# Designing a minibinder against a fish LAMP3

A leucine on a loop of the target stood out at this site, offering a greasy side chain in a neighbourhood rich in lysine and arginine. The target was lysosome-associated membrane glycoprotein 3 (LAMP3), isoform X2, from the fish group Euacanthomorphacea, and the starting design was an 89-residue minibinder.

Target sequence: MMRWRHTGGRSLFFLAAVIAGVHLQRNDRSVQPASQAQIYQPVLQPSEAVPPIGTYMLKNLVGKPCIKATVGAEFIVIEKKKTWYFNLDPSSVRTAGYCGREAAVLSLTLPDNAASLQFTFRKENNLFYVTNVTVHVSPRPVCQGCANKTYSGLLADQQLFAAAKGQSYYCKSENLLLTSPELRIKLVPLQMQAFTLPRGHYGEDYSLHKGLVCYLSGDQTKKKHVDK

Starting binder: DDDEEEELKLYPDVGGTGKEGVIDVSQLNPENQRRFFAALRATRAFVAALDAAAEAAGASEEIPEALEELAYELENRLISLYPRLLASQ

Modelled complex:
């Protein structure tokens, strides 16, 4: 049984603010109808396919690798009891973000900001972890005559995907993140390392030492086993 | 190698606080473009040499935090250079 209302009003506020902040410069809601617009629009599919795996590397301005991620990502859009799927295609992804001393961001974005998967990293003591997973997708409408809609989600305030300095987080199976009532994201597999990343190579798999399991949103014990 | 392209737009971390910046080299005149890229290339070569030396010393898991801090400071120096070059034209 999924926990729907953990902080319902709170999550919605964050979701709206994040969406507005991410999109404000673009107004992705096209006022100029598509006849002239050359916008990239994800096409929702009625059934799942195995998401292709991409490896993404963020280097800072001075060329030092600071975030590496290996992931297959599937956006799951829920609309009026129908479920739709969209796989992030690594060949179309632009990798962006930044690396500060104690905070870092990896943003995986499709052209025209048509979709994004963003991880917010923190470093505390000898650990790094993710505090926010922010997603959106602005697909071609599936219904005739429907307006364009952006589906957005946020999972916040959890120490997700943690590992020790110089080591990597790794989950071979799937992570399923319920980021909003309308949007989930499945990450299969997921490997990440941030901040300390010598020569851009993953360190030892931290989860082998902890016996950690992959994250499944809606698990009533998620807080306890995620924390180790 | 994919970072070796002389891209005209670079997106650094401004101030280490989560604010993404933009360095648009096309806004610099040709001489300042050369100055900026020369500084960038030299800094990247220096950081790579330090990382290689740290790896060669690598029996210790203690990557010197001083080298990480130095790389951060060098990045901030390059970020700060851009608006001054832009303003000088």
């Amino acid at each position: 049984m999924m926990r729907w209302r953990h902080t319902g009003g709170r999550s919605l506020f964050f979701l709206a603010a994040v969406i507005a902040g991410v999109h404000l410069q673009r107004n992705d809601r096209s006022v100029q109808p598509a006849s002239q617009a050359q916008i990239y629009q994800p096409v929702l599919q009625p059934s799942e396919a195995v998401p292709p795996i991409g490896t993404y590397m963020l280097k800072n301005l001075v060329g030092k690798p600071c975030i590496k991620a290996t992931v297959g990502a599937e956006f799951i859009v829920i609309e009026k009891k129908k479920t739709w799927y969209f796989n992030l295609d690594p060949s179309s992804v632009r990798t962006a973000g930044y690396c500060g001393r104690e905070a870092a961001v990896l943003s995986l974005t499709l052209p025209d900001n048509a979709a994004s998967l963003q991880f917010t990293f923190r470093k505390e003591n000898n650990l790094f972890y993710v505090t926010n997973v922010t997603v959106h997708v602005s697909p071609r409408p599936v219904c005739q005559g429907c307006a364009n809609k952006t589906y957005s989600g946020l999972l916040a305030d959890q120490q997700l995907f943690a590992a020790a300095k110089g080591q990597s987080y790794y989950c071979k199976s799937e992570n399923l993140l319920l980021t909003s009532p309308e949007l989930r994201i499945k990450l299969v597999p997921l490997q990440m390392q941030a901040f300390t990343l010598p020569r851009g190579h993953y360190g030892e798999d931290y989860s082998l030492h902890k016996g950690l399991v992959c994250y499944l949103s809606g698990d009533q014990t998620k807080k306890k086993h995620v924390d180790k | 190698d994919d970072d070796e392209e002389e891209e005209l737009k670079l997106y650094p971390d401004v101030g280490g606080t989560g604010k993404e910046g933009v360095i648009d080299v096309s806004q610099l005149n040709p001489e300042n473009q050369r100055r900026f890229f020369a500084a960038l290339r030299a800094t990247r070569a220096f950081v790579a040499a330090l990382d290689a030396a740290a790896e060669a010393a690598g029996a210790s898991e203690e990557i010197p935090e001083a080298l990480e801090e130095l790389a951060y400071e060098l990045e901030n120096r390059l970020i700060s250079l851009y608006p001054r070059l832009l303003a000088s034209q």

All structures and binding effects here were computed with a model, and none was measured.

That leucine was target L61. At the start, binder residues L10, L40, E75 and L78 lay against it, R44 and E75 hydrogen-bonded to its backbone, and T43, R44 and V47 covered neighbouring V62. Further out, the binder's D51, E55, E65 and E69 formed salt bridges with the target's K64, R199, K165 and R101, respectively. Each trial replaced binder residues in the working design, meaning the best one so far, and was judged against it.

Trial 1. The replacements D3->P, P12->N, D13->E and E55->I together had a roughly neutral predicted effect. Position 3, in the first helix, had no lasting hold on the target in either form. In a shifted pose, strand position 12 lost its faint contact with target L61, and loop position 13 left target Y98. On the second helix, I55 still rested against target R199 but could not form a salt bridge, suggesting that this charge pair was dispensable. The working design stayed as it was.

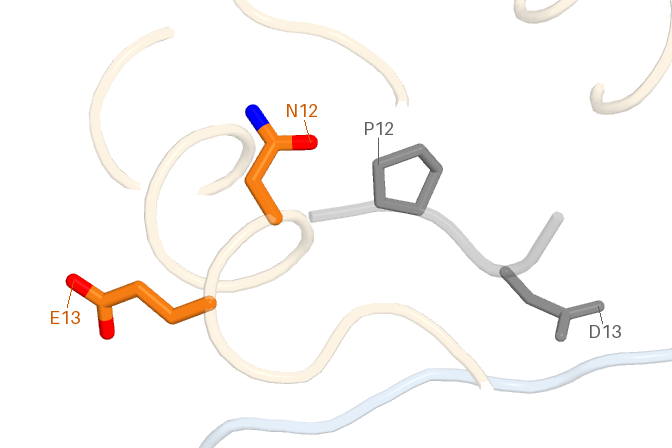
D13->E and P12->N, with old side chains in gray and new ones in orange; target residues, blue in these close-ups, are too distant to appear here. Dashes in these pictures mark polar contacts in a single prediction; only those that persist from model to model count as bonds in the text.

Trial 2. R44->K, on the second helix, had a negative predicted effect. Arginine had both touched target V62 and hydrogen-bonded to the backbone of target L61, whereas lysine kept only the V62 contact. The pose moved, and binder D13 came away from target Y98. Since both side chains are positive, the likely difference was arginine's longer reach and its broad, hydrogen-donating guanidinium group. R44 was retained.

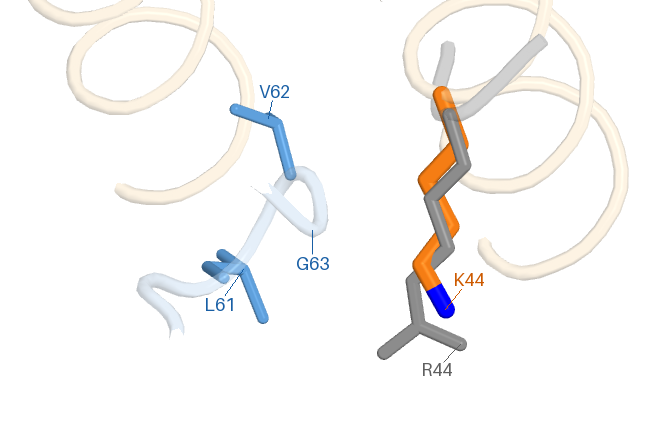
R44->K beside target L61, V62 and G63.

Trial 3. For E75->I, on the third helix, the predicted effect was positive. Glutamate had lain against target N60 and L61 and hydrogen-bonded to the L61 backbone. Isoleucine gave up that bond but kept both neighbours and added V62, and the binder adopted a different pose. Burying a carboxylate beside hydrophobic residues is costly, so a branched hydrocarbon probably suited this spot better. The variant became the working design.

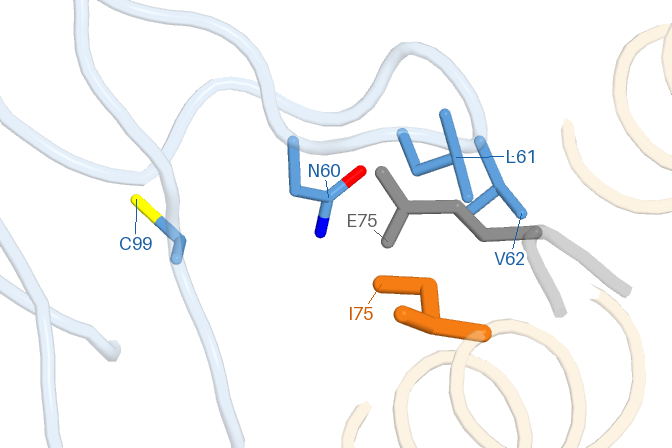
E75->I with target N60, L61, V62 and C99.

Trial 4. Pairing I75->S with L78->K produced a strongly negative predicted effect. The model could no longer place the binder reliably, leaving no new contacts to interpret. Both original side chains had pressed against target L61 from the third helix. A small hydroxyl-bearing residue and a charged one would be poor partners for that leucine, although their separate costs were unknown. Both were discarded.

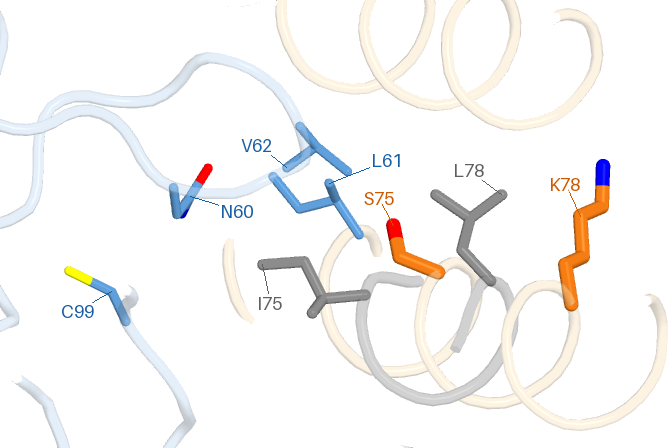
I75->S and L78->K, superimposed near target N60, L61, V62 and C99.

Trial 5. S80->A made little predicted difference. Neither side chain at this third-helix position engaged the target consistently. A small rearrangement cost the contacts of binder L8 with target L61, binder L10 with target G97, and binder Y72 with the backbone of target F195, so those may have contributed little. The replacement was not carried forward.

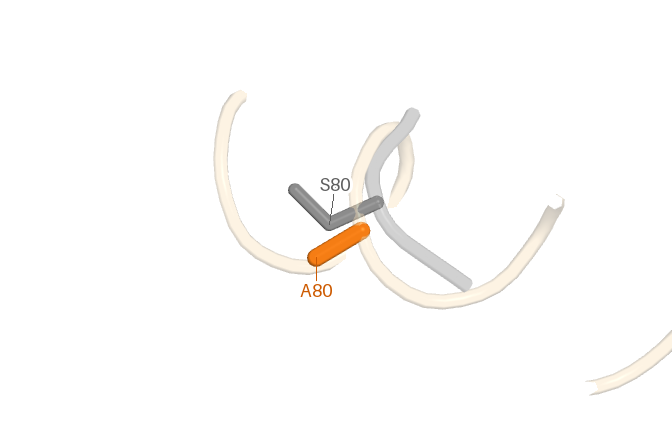
S80->A, with no target residue near enough to show.

Trial 6. With P12->W and E69->R, the predicted effect was sharply negative. Proline had rested on target Y98, which the tryptophan only grazed. On the third helix, E69 had formed a salt bridge with target R101, while R69 scarcely reached it. The binder's strand also resettled, with L10 moving onto target L61 and Y11 losing its hydrogen bond to that residue's backbone. Turning attraction to R101 into repulsion was a plausible cause, though the tryptophan could have contributed. Neither was kept.

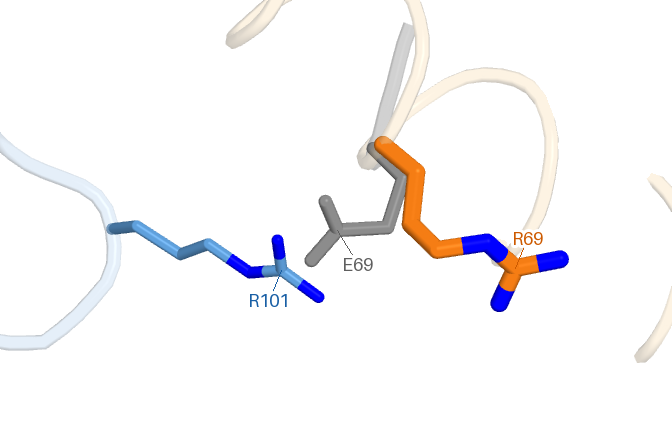
E69->R next to target R101.

Trial 7. E6->D, E68->Q, E69->K and A71->R came together, and their predicted effect was heavily negative. No dependable binding pose emerged. E6 had made no regular contact, but on the third helix E68 had hydrogen-bonded to target T196, E69 had paired with target R101, and A71 had sat against target K64. Removing acids and adding bases probably worked against this positively charged surface, and arginine may also have crowded K64. The set was dropped.

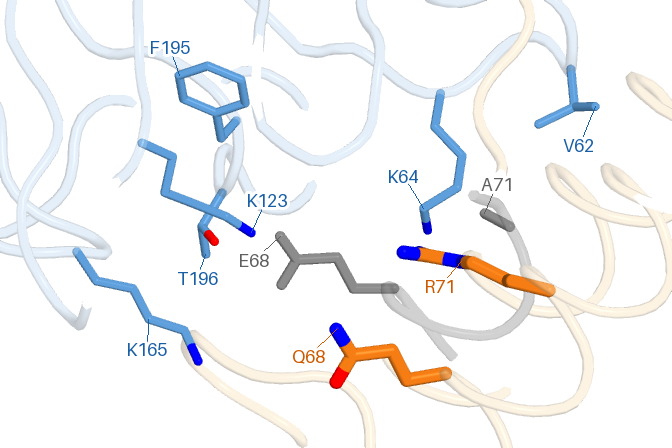
E68->Q and A71->R, superimposed near target V62, K64, K123, K165, F195 and T196.

Trial 8. A large negative predicted effect followed Y11->I and D51->Y. On the binder's strand, Y11 had touched target L61 and Y98 and hydrogen-bonded to the L61 backbone; isoleucine managed only to lean on L61. On the second helix, Y51 stayed beside target K64 without the salt bridge that aspartate had made. Each replacement thus removed a polar interaction, and either could explain the decline. A new salt bridge from binder E69 to target K123 did not make up for it, and the working design stood.

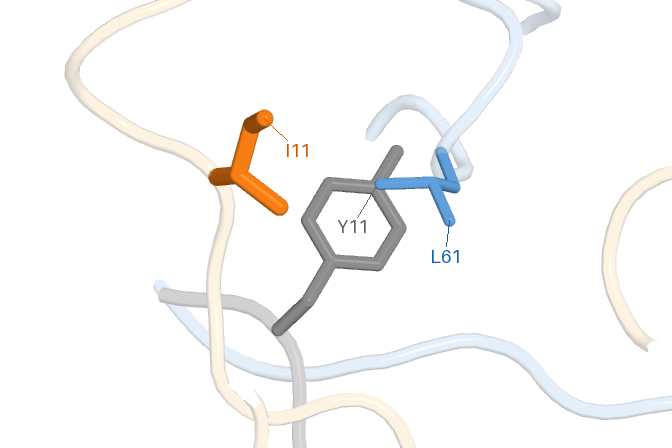
Y11->I beside target L61.

Trial 9. The combination of P12->Y and E20->P gave a positive predicted effect. Tyrosine at position 12 only brushed target Y98, but the new loop proline settled against it, where E20 had made no lasting contact. Proline rings often stack well on aromatic side chains and can also stiffen a loop. As the pose adjusted, binder L10 took over from L8 on target L61, Y11 lost its hydrogen bond there, and binder D13 met target Y98 and G100. Neither replacement was tested alone, and both entered the working design.

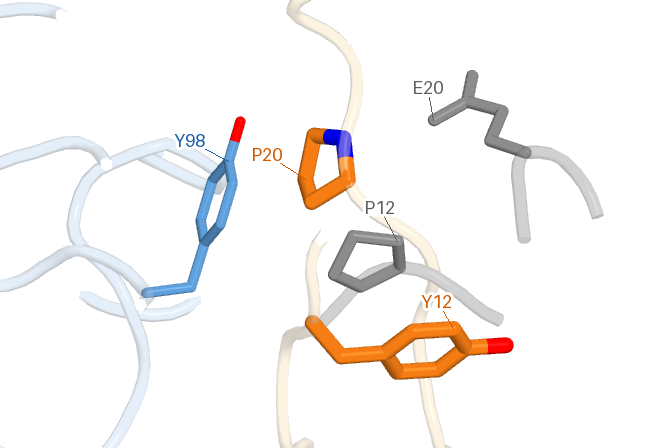
E20->P and P12->Y around target Y98.

Trial 10. The predicted effect of L8->F was essentially nil. By then this loop position had no regular contact with the target, and the larger aromatic ring found none either, despite some movement of the pose. The extra hydrophobic surface apparently had nothing to cover, and L8 remained.

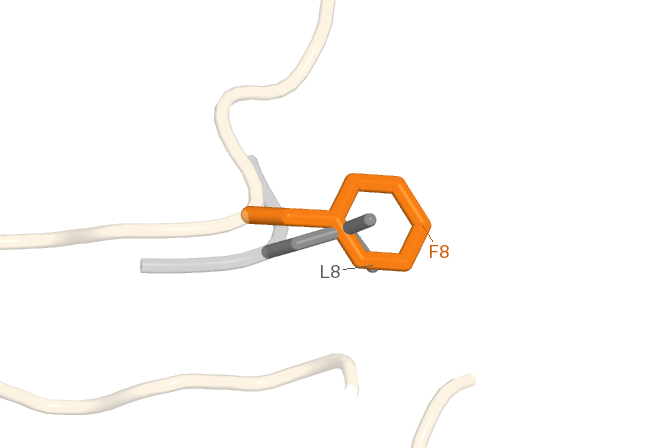
L8->F, with no target residue within drawing range.

Trial 11. R44->Y and E55->S, both on the second helix, were strongly negative in their predicted effect. The binder's placement became too uncertain to read. R44 had supplied a hydrogen bond to the backbone of target L61, and E55 a salt bridge to target R199. Position 55 had tolerated losing its charge in trial 1, while even lysine had hurt at position 44, making the tyrosine the likelier culprit, though serine was not cleared. Both were rejected.

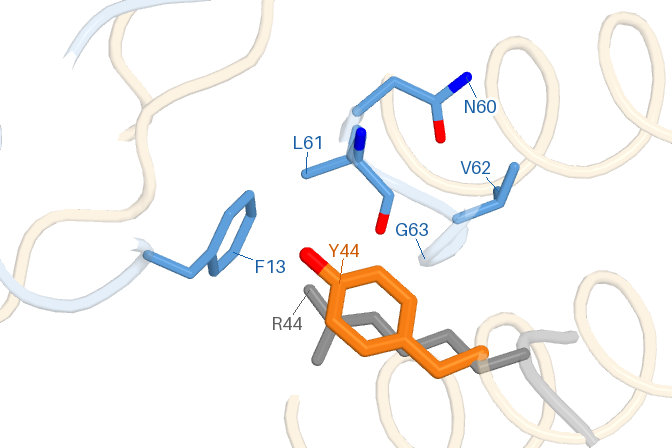
R44->Y, superimposed near target F13, N60, L61, V62 and G63.

Trial 12. Combining E4->D, L10->Q, P20->G and I75->A led to a steeply negative predicted effect. Position 4 stayed out of the interface, but the binder took up a different pose. Q10 left target L61 for A96 and a hydrogen bond between its own backbone and that of target G97. G20 lost target Y98, and A75 touched target N60 and V62 without reaching L61. The combined loss of nonpolar cover over L61 and Y98 probably outweighed the new bond. None of these was adopted.

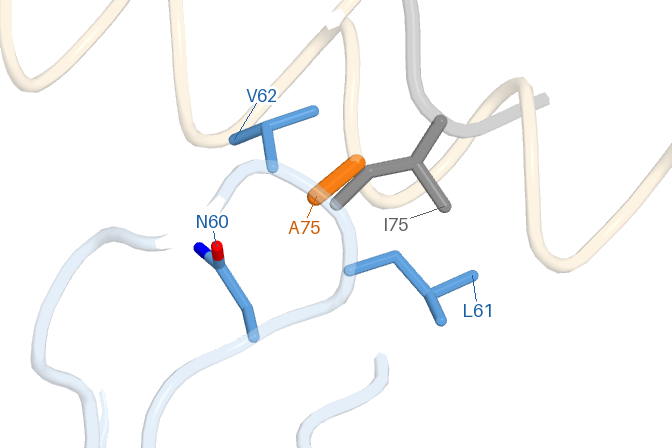
I75->A with target N60, L61 and V62.

Trial 13. I75->V on its own had a large negative predicted effect. Valine still touched target L61 and V62, but it lost N60 and the pose shifted. It is branched and hydrophobic like isoleucine, only one carbon smaller, so this position seemed to demand a close fit as well as the appropriate chemistry. Isoleucine stayed.

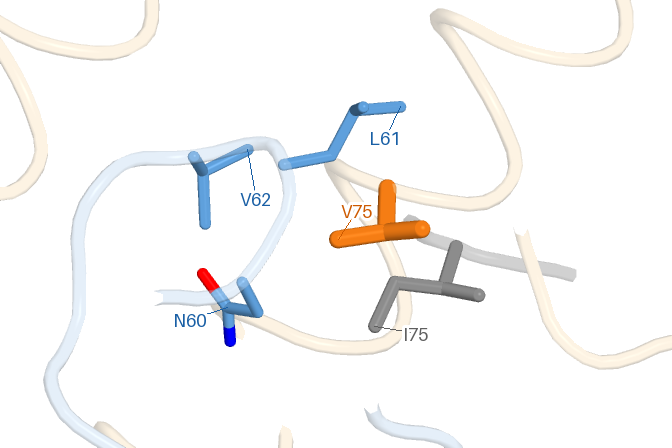
I75->V facing target N60, L61 and V62.

Trial 14. D2->I with E69->D left predicted binding about level. Position 2, in the first helix, was uninvolved before and after. The shorter D69 preserved the salt bridge to target R101, with some adjustment of the pose. Set beside the arginine and lysine variants of trials 6 and 7, this suggested that charge mattered more than length at position 69. The working design was unchanged.

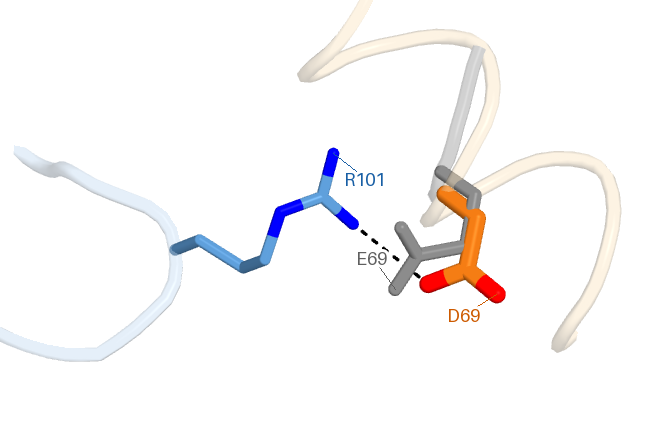
E69->D beside target R101.

Trial 15. For D13->V, R44->Y, D51->E and E55->Y, the predicted effect was severely negative. The model found no pose it could trust. The original residues had spanned the site: D13 on target Y98 and G100, R44 on L61 and V62, D51 on K64 and E55 on R199. The recurrence of tyrosine at position 44 added to the suspicion from trial 11, but the other replacements could have shared the blame. All were set aside.

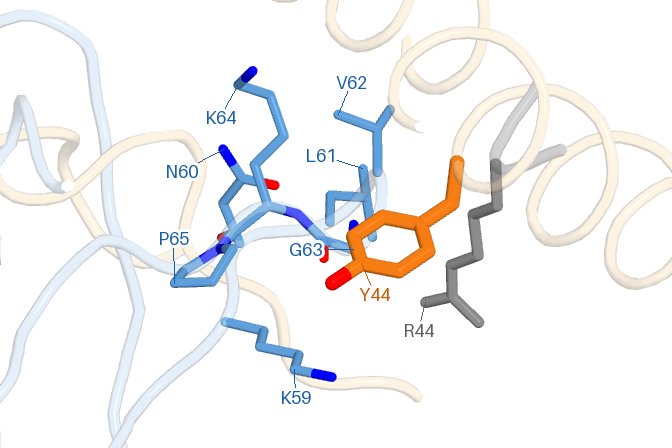
R44->Y, superimposed on the target stretch from K59 to P65.

Trial 16. L10->F, T17->G, A71->S and P83->R had a positive predicted effect as a group. F10 kept the strand's contact with target L61, now through a broader ring. S71 stayed against target K64 and added a hydrogen bond to target N60, which alanine's methyl group could not make. Positions 17 and 83 remained clear of the interface. In the shifted pose, binder D13 hydrogen-bonded to the backbone of target A103, binder L40 met L61, and binder E68 paired with target K123. F10 and S71 were plausible contributors, though neither was isolated, and the whole set joined the working design.

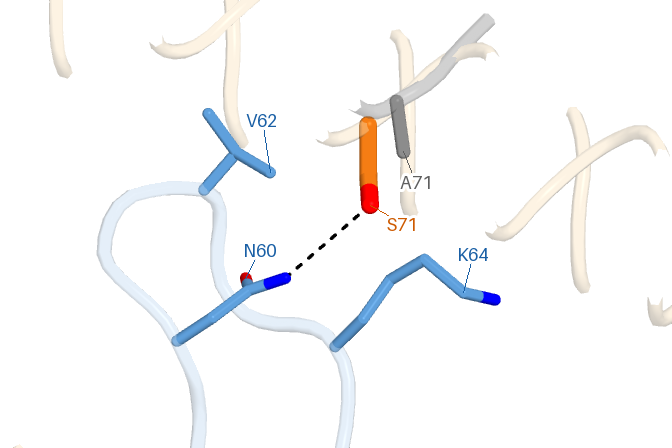
A71->S among target N60, V62 and K64.

Trial 17. After E5->D and I75->W, the predicted effect was strongly negative. Position 5 made no sustained contact either way. Tryptophan kept target N60 and L61 but lost V62, extending instead to C99 and G100. Along the same helix, binder P64 lost target P198, E68 no longer nestled against T196, and S71 lost its hydrogen bond to N60. The bulky ring probably displaced the helix, and a regained salt bridge between binder E55 and target R199 did not compensate. The pair was not kept.

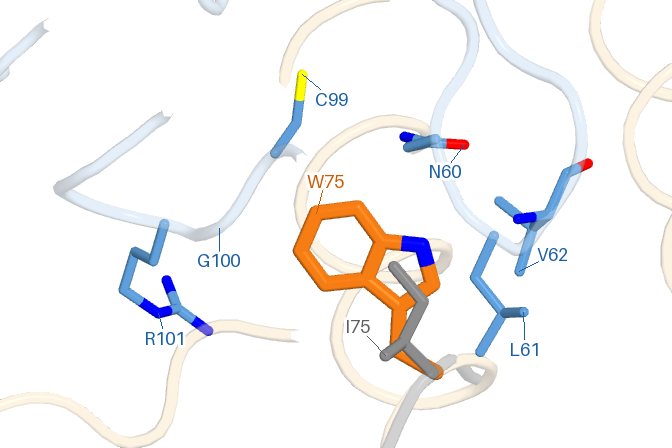
I75->W with target N60, L61, V62, C99, G100 and R101.

The best design overall came from trial 16. It carried L10->F, P12->Y, T17->G, E20->P, A71->S, E75->I and P83->R, had a confidently modelled interface, and was predicted to bind far better than the starting design.

Final binder: DDDEEEELKFYYDVGGGGKPGVIDVSQLNPENQRRFFAALRATRAFVAALDAAAEAAGASEEIPEALEELSYELINRLISLYRRLLASQ

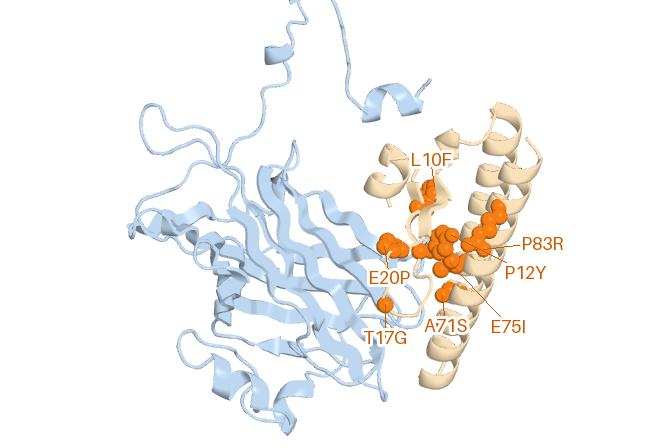
The final complex, with the target in pale blue, the binder in pale orange and side chains that differ from the start as orange spheres.

For this target, the predictions favored close nonpolar packing around L61 and V62. Binder F10, L40, I75 and L78 surrounded the leucine, while T43 and V47 helped cover the valine. Isoleucine was the best residue tried at position 75: glutamate and valine each did worse alone, and variants with serine, alanine or tryptophan also fared badly. Position 44 preferred arginine, probably for its hydrogen bond to the L61 backbone.

Around that core, the favored design placed binder Y11, D13 and P20 against target Y98, with a small hydrogen-bonding serine at position 71 beside target N60. Acidic side chains met the basic rim: binder D51 paired with target K64, E68 with K123, and E69 and E73 with R101, with aspartate apparently serving equally well at position 69. These roles were less certain, since they came from contacts and grouped replacements. The predictions argued against positive charges facing that rim, against thinning the hydrophobic cover on L61, and against shrinking or greatly enlarging the side chain at position 75.